# An antibody against a mixed polar and nonpolar surface of ammonia monooxygenase

How do you cover greasy side chains without stranding the charges beside them? That was the problem posed by this site on ammonia monooxygenase from Pseudomonadota, where methionine, leucine and tryptophan lie among acids and histidines. Everything you will hear about structures and binding was computed, and none of it was measured in an assay.

Here was the target: MDEILSSKLHKMDGIYLHWCPGCKQEHWIFVDEPSGTGARWSYNGNPEIPTFSPSVNIVGQCHYFITNGQIQFCGDSKHELAGQTVPLPNMPH

And here was the starting antibody Fv: VH: QVQLQQSGAELVKPGASVKLSCKASGYTSIFISFHWVKQRPGQGLEWIGEIKPYNGNTNYNQIFEGKATLTVDKSSTTAYLQLSSLTSEDSAVYYCARIDPKYDAFLYWGQGTSVTVSS VL: DIVMTQSPSSLTVTAGEKVTMTCKSSQSLSYDDGNYSVLTWYQQIPGQPPKLLIYWASKRYSGVPDRFTGSGSGTDFTLTISSVQAEDLAVYYCQNLLQLPLTFGVGTKLELK

Predicted structure:
């Protein structure tokens, strides 16, 4: 079931979608169902200022935390926002 | 059950254009892209690009820019691939495919549409 | 672009033999601190669309026989068929799904003697 939870966060069944400004693409966070590898995240239930735990780590590409509507990139991210914290952006279009 | 139904085979002349369709049925998300893949006879698979039904956003493989145009009708869950200025190099089977996020893989494939460009 | 290199280009074997084929990526396909690799294997039987065989480098999709084993990580991956059967005649493709553009290997064709 597709849902637009906020300008920043969409939901597809048990999967949450957000825009990554560092990778310039969408990332998927598995909350209500585990991923194919068994990974699962917790979510604070607030689509306006979301928190997901633990970090999301796409090795060799992007490593970050989403806390209270902010996306905090770890220094090992392979893009220009590495080490920076920015507001979680709106989904494009 | 999830199904991708593609349009029928095309026999076209060089320099013409053709528009292929791929209709999804069963449970499908408007947030999951339709992808298109080209396979020339006896050759491997080439990713053409993707289009997301929700907002019409596209990503193209650079080698197909100017050749391929992707569109989608989200009300009917139908994706389209238009190929322009056809040459013999465009003779191939064209597949549509969709990723299942749980597997991070192309789980759903259409049956393919054969395009033959002949003089 | 991530280049996917498959080897060998073709194999001709007798039914019941063990078959091993390789796929190498030009960049790491590792995910989650190297615990997972976003590498997919497809089987394409002549005249049919590709079918999902192995996901995340080593996980068999539902209904795929136990004789198919995917292994490897990072840049080096292997698909093994422990005892080839007649229905395994196909071309096998590996694919990068980590980065755009999505890229496939050129395939390994499996034939029986």
């Amino acid at each position: 079931m597709d849902e637009i939870l906020s300008s920043k966060l969409h939901k597809m069944d048990g999967i949450y979608l957000h825009w990554c400004p560092g990778c310039k693409q969408e990332h998927w966070i598995f909350v209500d169902e585990p991923s194919g590898t068994g990974a699962r995240w917790s979510y604070n239930g607030n689509p306006e200022i979301p928190t997901f735990s633990p970090s999301v780590n796409i090795v060799g590409q992007c490593h970050y935390f989403i806390t209270n509507g902010q996306i905090q990139f770890c220094g090992d991210s392979k893009h220009e926002l590495a080490g920076q914290t920015v507001p979680l952006p709106n989904m494009p279009h | 059950q999830v199904q991708l139904q593609q349009s029928g085979a095309e026999l076209v002349k060089p320099g013409a254009s053709v528009k292929l369709s791929c209709k999804a049925s069963g449970y499908t998300s408007i947030f999951i892209s339709f992808h298109w893949v080209k396979q020339r006879p006896g050759q491997g698979l080439e990713w053409i690009g993707e289009i997301k039904p929700y907002n019409g956003n596209t990503n193209y493989n650079q080698i197909f820019e100017g050749k391929a145009t992707l569109t989608v009708d989200k009300s009917s869950t139908t994706a389209y691939l238009q190929l322009s200025s056809l040459t013999s190099e465009d003779s191939a089977v064209y597949y549509c495919a969709r990723i299942d996020p749980k597997y991070d893989a192309f789980l759903y494939w259409g049956q393919g549409t054969s395009v033959t460009v002949s003089s | 672009d991530i280049v996917m290199t498959q080897s060998p280009s073709s194999l001709t074997v007798t039914a019941g033999e063990k078959v091993t084929m390789t796929c190498k990526s030009s960049q790491s396909l590792s995910y989650d601190d190297g615990n997972y690799s976003v590498l997919t294997w497809y089987q394409q039987i002549p005249g049919q669309p590709p079918k999902l065989l192995i996901y995340w480098a080593s996980k068999r999709y539902s209904g795929v026989p136990d004789r198919f084993t995917g292994s490897g990580s990072g840049t080096d991956f292997t698909l093994t068929i422990s005892s080839v059967q007649a229905e395994d005649l196909a071309v096998y493709y590996c694919q990068n799904l980590l980065q755009l553009p999505l890229t496939f290997g050129v395939g390994t064709k499996l034939e029986l003697k």

I'll number each chain sequentially and mark antibody residues HC or LC, for heavy or light chain. Unmarked residues belong to the target. In each round, a script made mutations in the running best.

## The first heavy-chain loop and Asp2

We began with tyrosine in place of HC Ile30, whose backbone hydrogen-bonded to Asp2, and histidine in place of HC Asn57, which grazed Pro92 and His93. Carrying these, the modelled complex appeared far less stable than the starting one. No reliable pose emerged, and since a backbone bond needs no particular side chain, the original contacts offered little explanation.

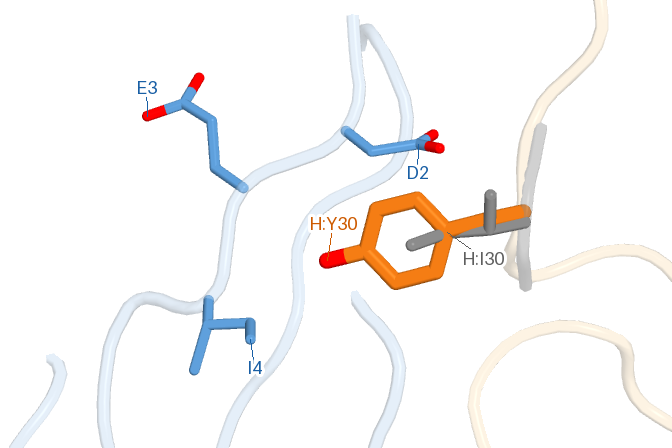
Tyrosine in place of HC Ile30, laid onto the earlier pose near Asp2, Glu3 and Ile4, with the old side chain gray, the new one orange and target residues blue. Only one of the repeated predictions is pictured each time, with dashes for its possible hydrogen bonds; only those that persist from model to model count as bonds in the text.

Next came glycine in place of HC Ser29, which hydrogen-bonded to Asp2 and leaned on Met12, and aspartate in place of LC Ser30, which touched Val59. Relative to the running best, this made a poorer predicted binder. Its placement was uncertain; losing the hydroxyl that served Asp2 may have contributed.

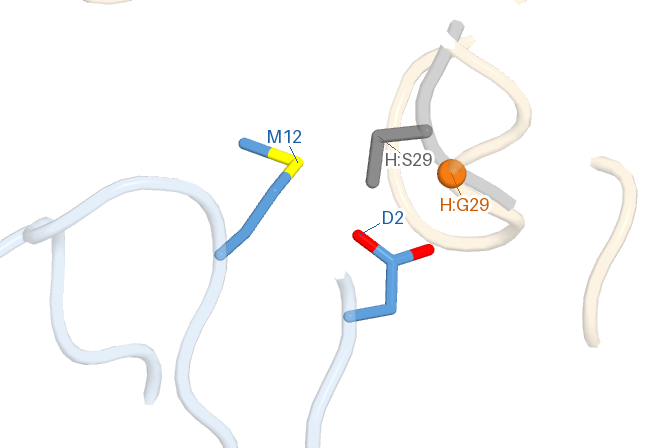
Glycine in place of HC Ser29, with Asp2 and Met12.

Round three put asparagine in place of HC Ser29 and lysine in place of HC Thr28, which only brushed Asp2. In the model, the pair appeared to impair binding severely. No pose could be trusted. Asparagine can hydrogen-bond too, but perhaps not from serine's short reach.

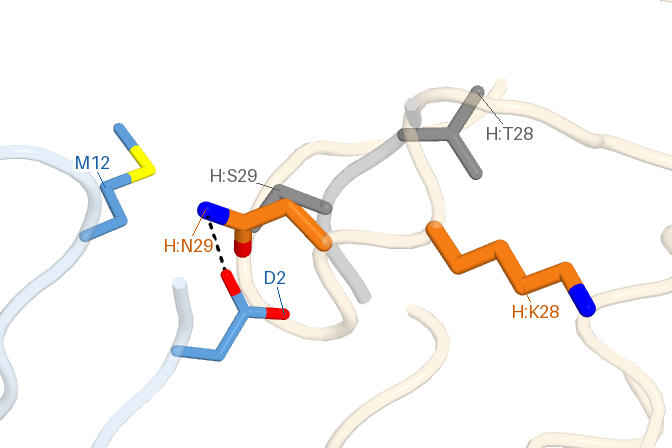
Asparagine in place of HC Ser29 and lysine in place of HC Thr28, near Asp2 and Met12.

Then we had alanine in place of HC Ser29, and glutamate in place of LC Trp56, which rested against Thr37. The predicted complex looked much less stable than the running best. It had no clear geometry, possibly because both a hydroxyl and a broad packing surface were gone.

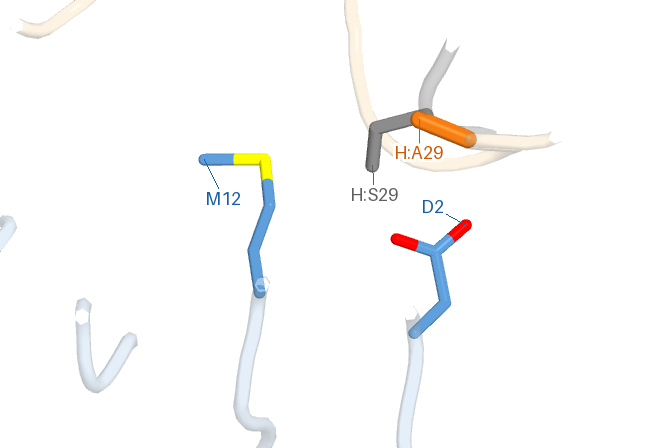
Alanine in place of HC Ser29, overlaid on the earlier pose by Asp2 and Met12.

## Around Met12 and Trp28

Round five put isoleucine in place of HC Pro101, which lay against Met12, Ile15 and Trp28, and methionine in place of LC Asp33, which hydrogen-bonded to Asn57. This made a roughly equivalent binder, by prediction, and the running best stayed. The isoleucine kept proline's partners and added Phe30, while the methionine packed against Asn57 and Val59. However, backbone bonds from HC Lys102 to Gly36 and LC Asp32 to Asn57 disappeared, as did HC Phe31's contact with Met12. Gains and losses seemingly cancelled.

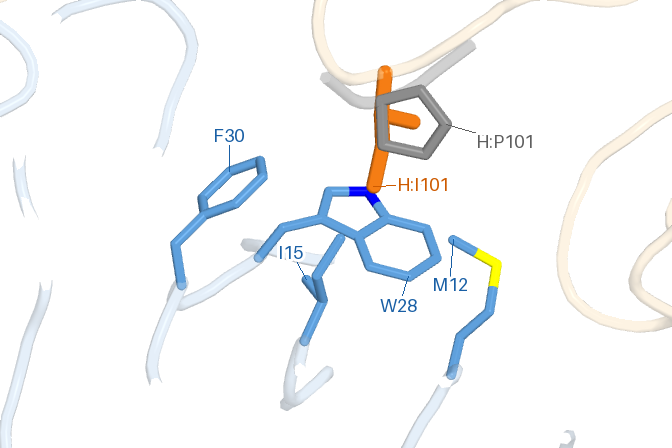
Isoleucine in place of HC Pro101, among Met12, Ile15, Trp28 and Phe30.

HC Phe31 nestled among Asp2, Glu3, His10, Met12 and Leu17, and HC Ile99 touched Trp28. We modelled arginine in place of the first and glycine in place of the second, which appeared to impair binding. The pose was unresolved, plausibly because both mutations removed nonpolar packing.

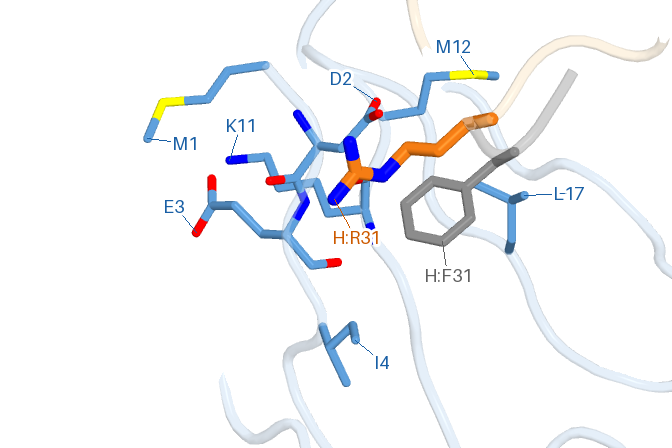
Arginine in place of HC Phe31, set on the earlier pose near Asp2, Glu3, Met12 and Leu17.

## The flanks at His10 and Thr37

Round seven brought tryptophan in place of HC Tyr54, which contacted Ile4 and His10, and asparagine in place of LC Tyr36, which contacted Thr37. With these, the computed complex appeared more stable, and it became the running best. Tryptophan kept His10 and exchanged Ile4 for Met91, while asparagine still met Thr37. The larger ring may have fitted better, though neither mutation was tested alone.

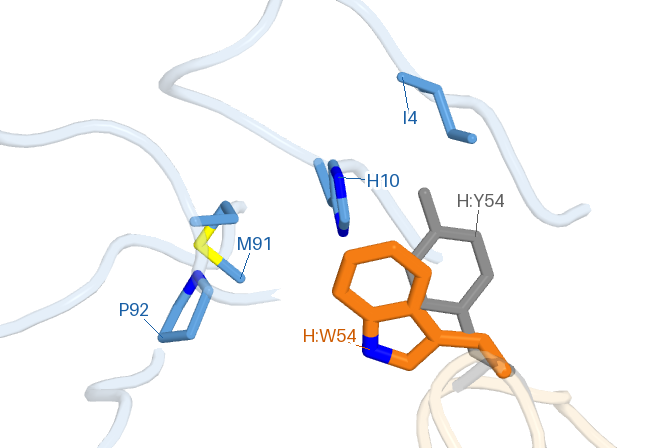
Tryptophan in place of HC Tyr54, with Ile4, His10, Met91 and Pro92.

## The strands facing the first heavy-chain loop

From that design we tried tyrosine in place of HC Ile32, which sat against Met12 and Trp28, and glutamate in place of HC Asp100, which had no lasting target contact. The result was a far poorer predicted binder. It found no convincing pose; perhaps the ring was too bulky for isoleucine's space.

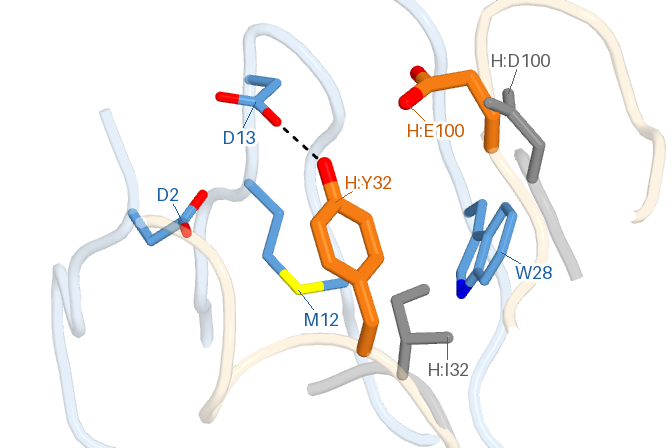
Tyrosine in place of HC Ile32 and glutamate in place of HC Asp100, near Met12 and Trp28.

Round nine combined valine in place of HC Ile32 with tyrosine in place of HC Phe31, whose contacts now included Lys11. Modelled binding was badly impaired. Both changes were chemically modest, and without a dependable structure this round alone could not separate them.

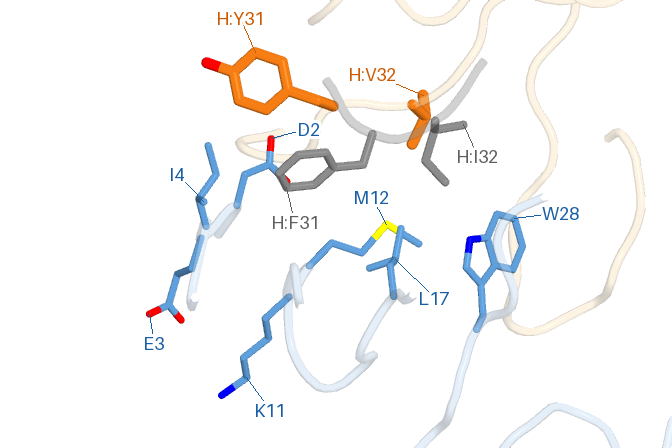
Tyrosine in place of HC Phe31 and valine in place of HC Ile32, superimposed on the earlier pose near Asp2, Met12, Leu17 and Trp28.

Next was leucine in place of HC Ser29, Asp2's partner, with isoleucine in place of LC Asn36, beside Thr37. This complex was predicted to be far less stable than the running best. Its arrangement was unclear, but leucine could offer the carboxylate no side-chain hydrogen bond.

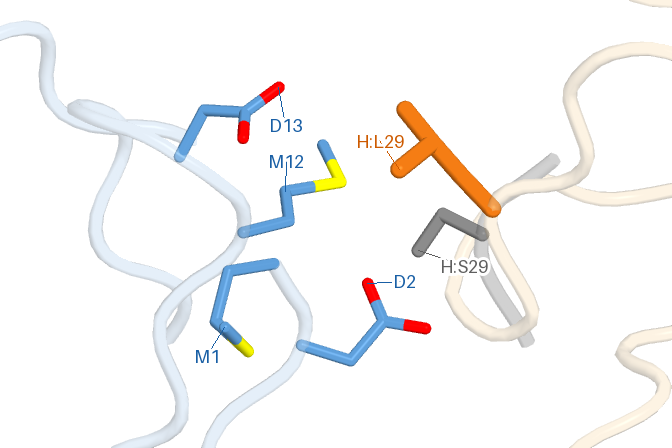
Leucine in place of HC Ser29, laid onto the earlier pose near Asp2, Met12 and Asp13.

Round eleven put phenylalanine in place of HC Ile30, which both bonded to and packed against Asp2, and lysine in place of HC Phe31. That made a much poorer binder in the calculation. No firm pose resulted. Despite the nearby acids, a flexible cation may have been a poor substitute for a ring against Met12 and Leu17.

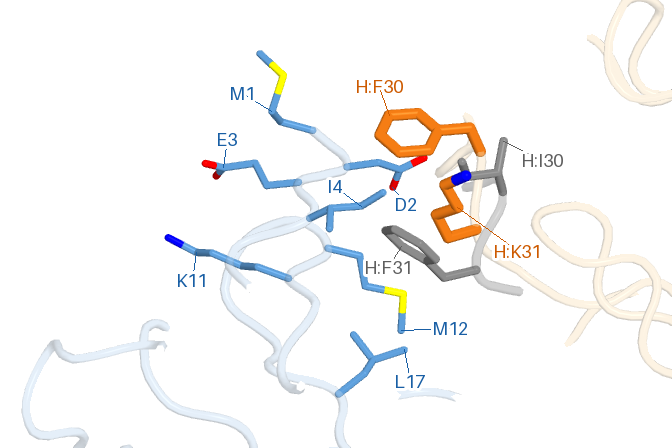
Lysine in place of HC Phe31 and phenylalanine in place of HC Ile30, shown on the earlier pose by Asp2, Glu3, Met12 and Leu17.

We then revisited asparagine in place of HC Ser29, now with proline in place of LC Ser30, which scarcely reached Val59. Predicted binding suffered heavily. The docking was again uncertain, and the repeated result cast suspicion on losing the serine beside Asp2.

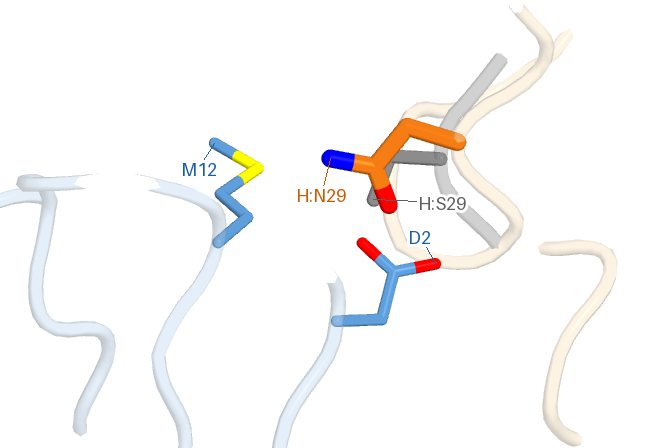
Asparagine in place of HC Ser29, overlaid on the earlier pose with Asp2 and Met12.

Round thirteen paired threonine in place of HC Ile32 with glutamate in place of LC Lys59, which skimmed Gly36. The modelled complex appeared much less stable than the running best. It gave no credible pose. Threonine is branched like isoleucine, but probably too small and polar for Met12 and Trp28.

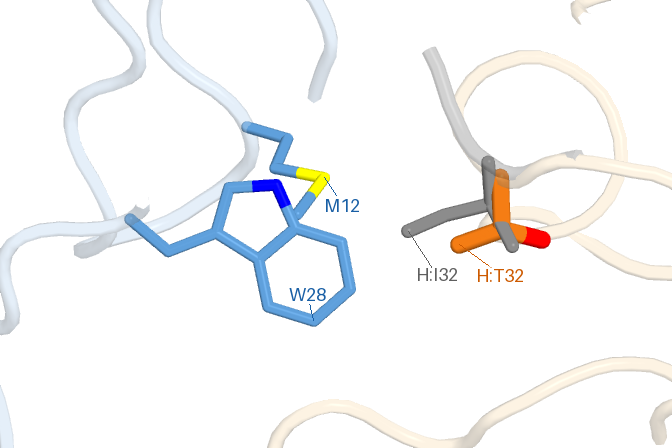
Threonine in place of HC Ile32, set on the earlier pose against Met12 and Trp28.

Threonine in place of HC Ile32 came up again, with methionine in place of HC Phe31, altering two neighbours that both touched Met12. The antibody became a far poorer predicted binder. Its position was undefined, and I would suspect weakened packing around that methionine of the target.

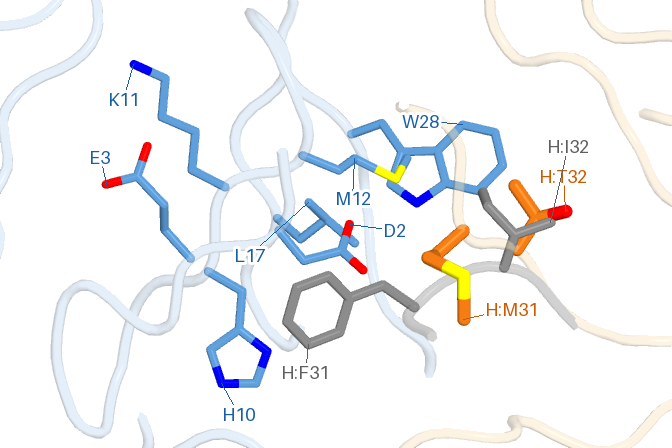
Methionine in place of HC Phe31 and threonine in place of HC Ile32, near His10, Met12, Leu17 and Trp28.

## His10, Glu26 and Trp28

Round fifteen put tyrosine in place of HC Phe31, in its pocket by His10, and arginine in place of HC Trp54, which touched His10 and Met91. These appeared to enhance modelled binding, giving a new running best. Tyrosine packed against Asp2, His10, Met12 and Leu17, and hydrogen-bonded to His10. Arginine formed a salt bridge with Glu26 and bonded to the backbone of Pro92. HC Asn55 lost its own bond to that backbone, and HC Ile99 lost Trp28, but the new polar pairings apparently outweighed this. With tyrosine tolerated here, valine became the likelier cause of round nine's result.

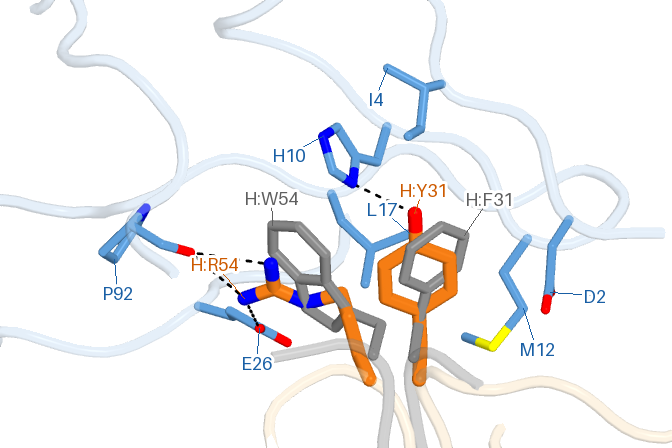
Tyrosine in place of HC Phe31 and arginine in place of HC Trp54, with His10, Met12, Glu26 and Pro92.

On that background came glutamine in place of HC Ile32, still against Met12 and Trp28, and leucine in place of LC Ser30, now without a steady target contact. The computed complex appeared far less stable. No pose stood out, perhaps because an amide suited that nonpolar patch poorly.

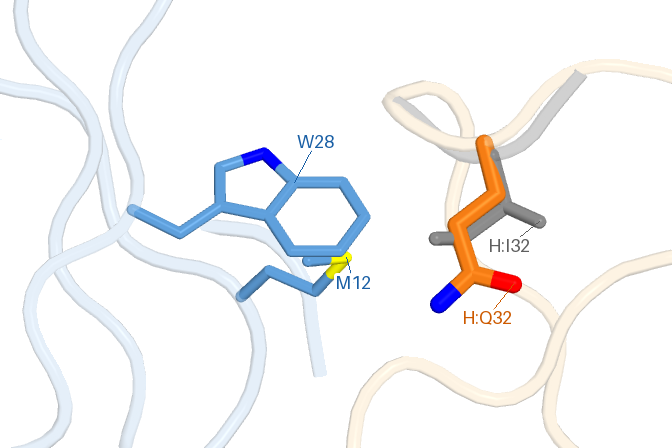
Glutamine in place of HC Ile32, laid onto the earlier pose by Met12 and Trp28.

Round seventeen also used leucine in place of LC Ser30, this time with glutamate in place of HC Asp104, which just grazed Trp28. This made a better predicted binder, and it became the running best. Glutamate still only grazed Trp28 and leucine made no steady contact, so their own contacts did not explain the gain. Elsewhere, LC Asp33 regained a hydrogen bond to Asn57. The leucine's presence here pointed to glutamine as the previous round's liability.

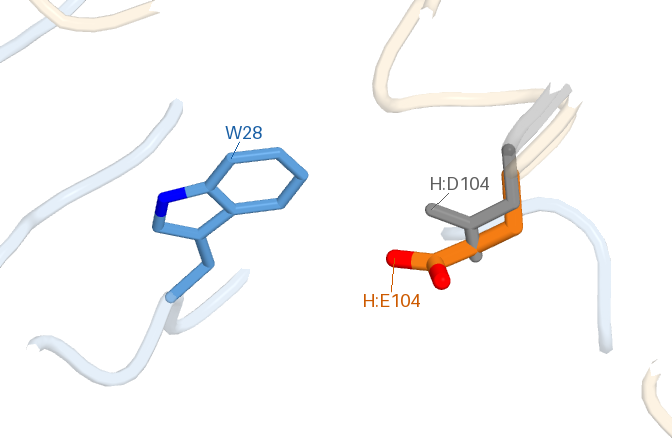
Glutamate in place of HC Asp104, near Trp28.

## The whole interface

That design was the best overall, with a confidently modelled interface and far better predicted binding than the start. It carried HC Tyr31, HC Arg54, HC Glu104, LC Leu30 and LC Asn36.

Its sequence was: VH: QVQLQQSGAELVKPGASVKLSCKASGYTSIYISFHWVKQRPGQGLEWIGEIKPRNGNTNYNQIFEGKATLTVDKSSTTAYLQLSSLTSEDSAVYYCARIDPKYEAFLYWGQGTSVTVSS VL: DIVMTQSPSSLTVTAGEKVTMTCKSSQSLLYDDGNNSVLTWYQQIPGQPPKLLIYWASKRYSGVPDRFTGSGSGTDFTLTISSVQAEDLAVYYCQNLLQLPLTFGVGTKLELK

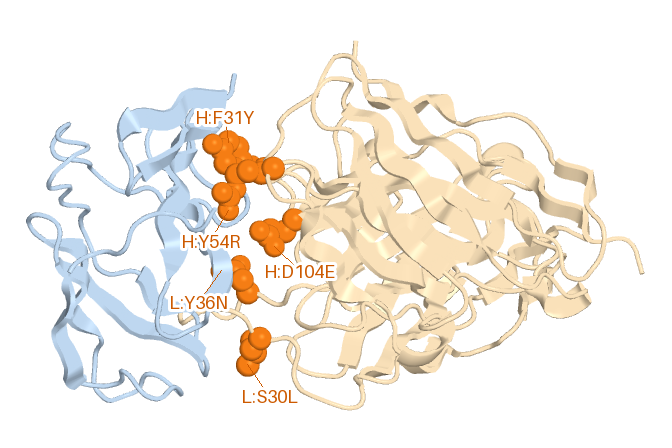
The final complex, with the target pale blue, the binder pale orange and side chains that differ from the start as orange spheres.

So what did this target want? The predictions favored a small hydroxyl at HC Ser29 for Asp2, the backbone bond from HC Ile30 to that same acid, and the nonpolar fit of HC Ile32 against Met12 and Trp28. At HC position 31 they favored an aromatic ring, with tyrosine also able to bond to His10. Positive charge suited HC Lys52 and HC Arg54, facing Glu26.

Around that core, HC Pro101 covered Ile15 and Trp28, and the backbone of HC Lys102 held Gly36. LC Asn36 and LC Trp56 met Thr37, while LC Tyr31 and LC Asp33 engaged the stretch from Asn57 to Val59.

The predictions argued against replacing HC Ser29 or HC Ile32, putting a ring at HC position 30, removing the ring at HC position 31, or buying extra packing at the cost of backbone hydrogen bonds. Because mutations always came in pairs, each of these preferences remained an inference.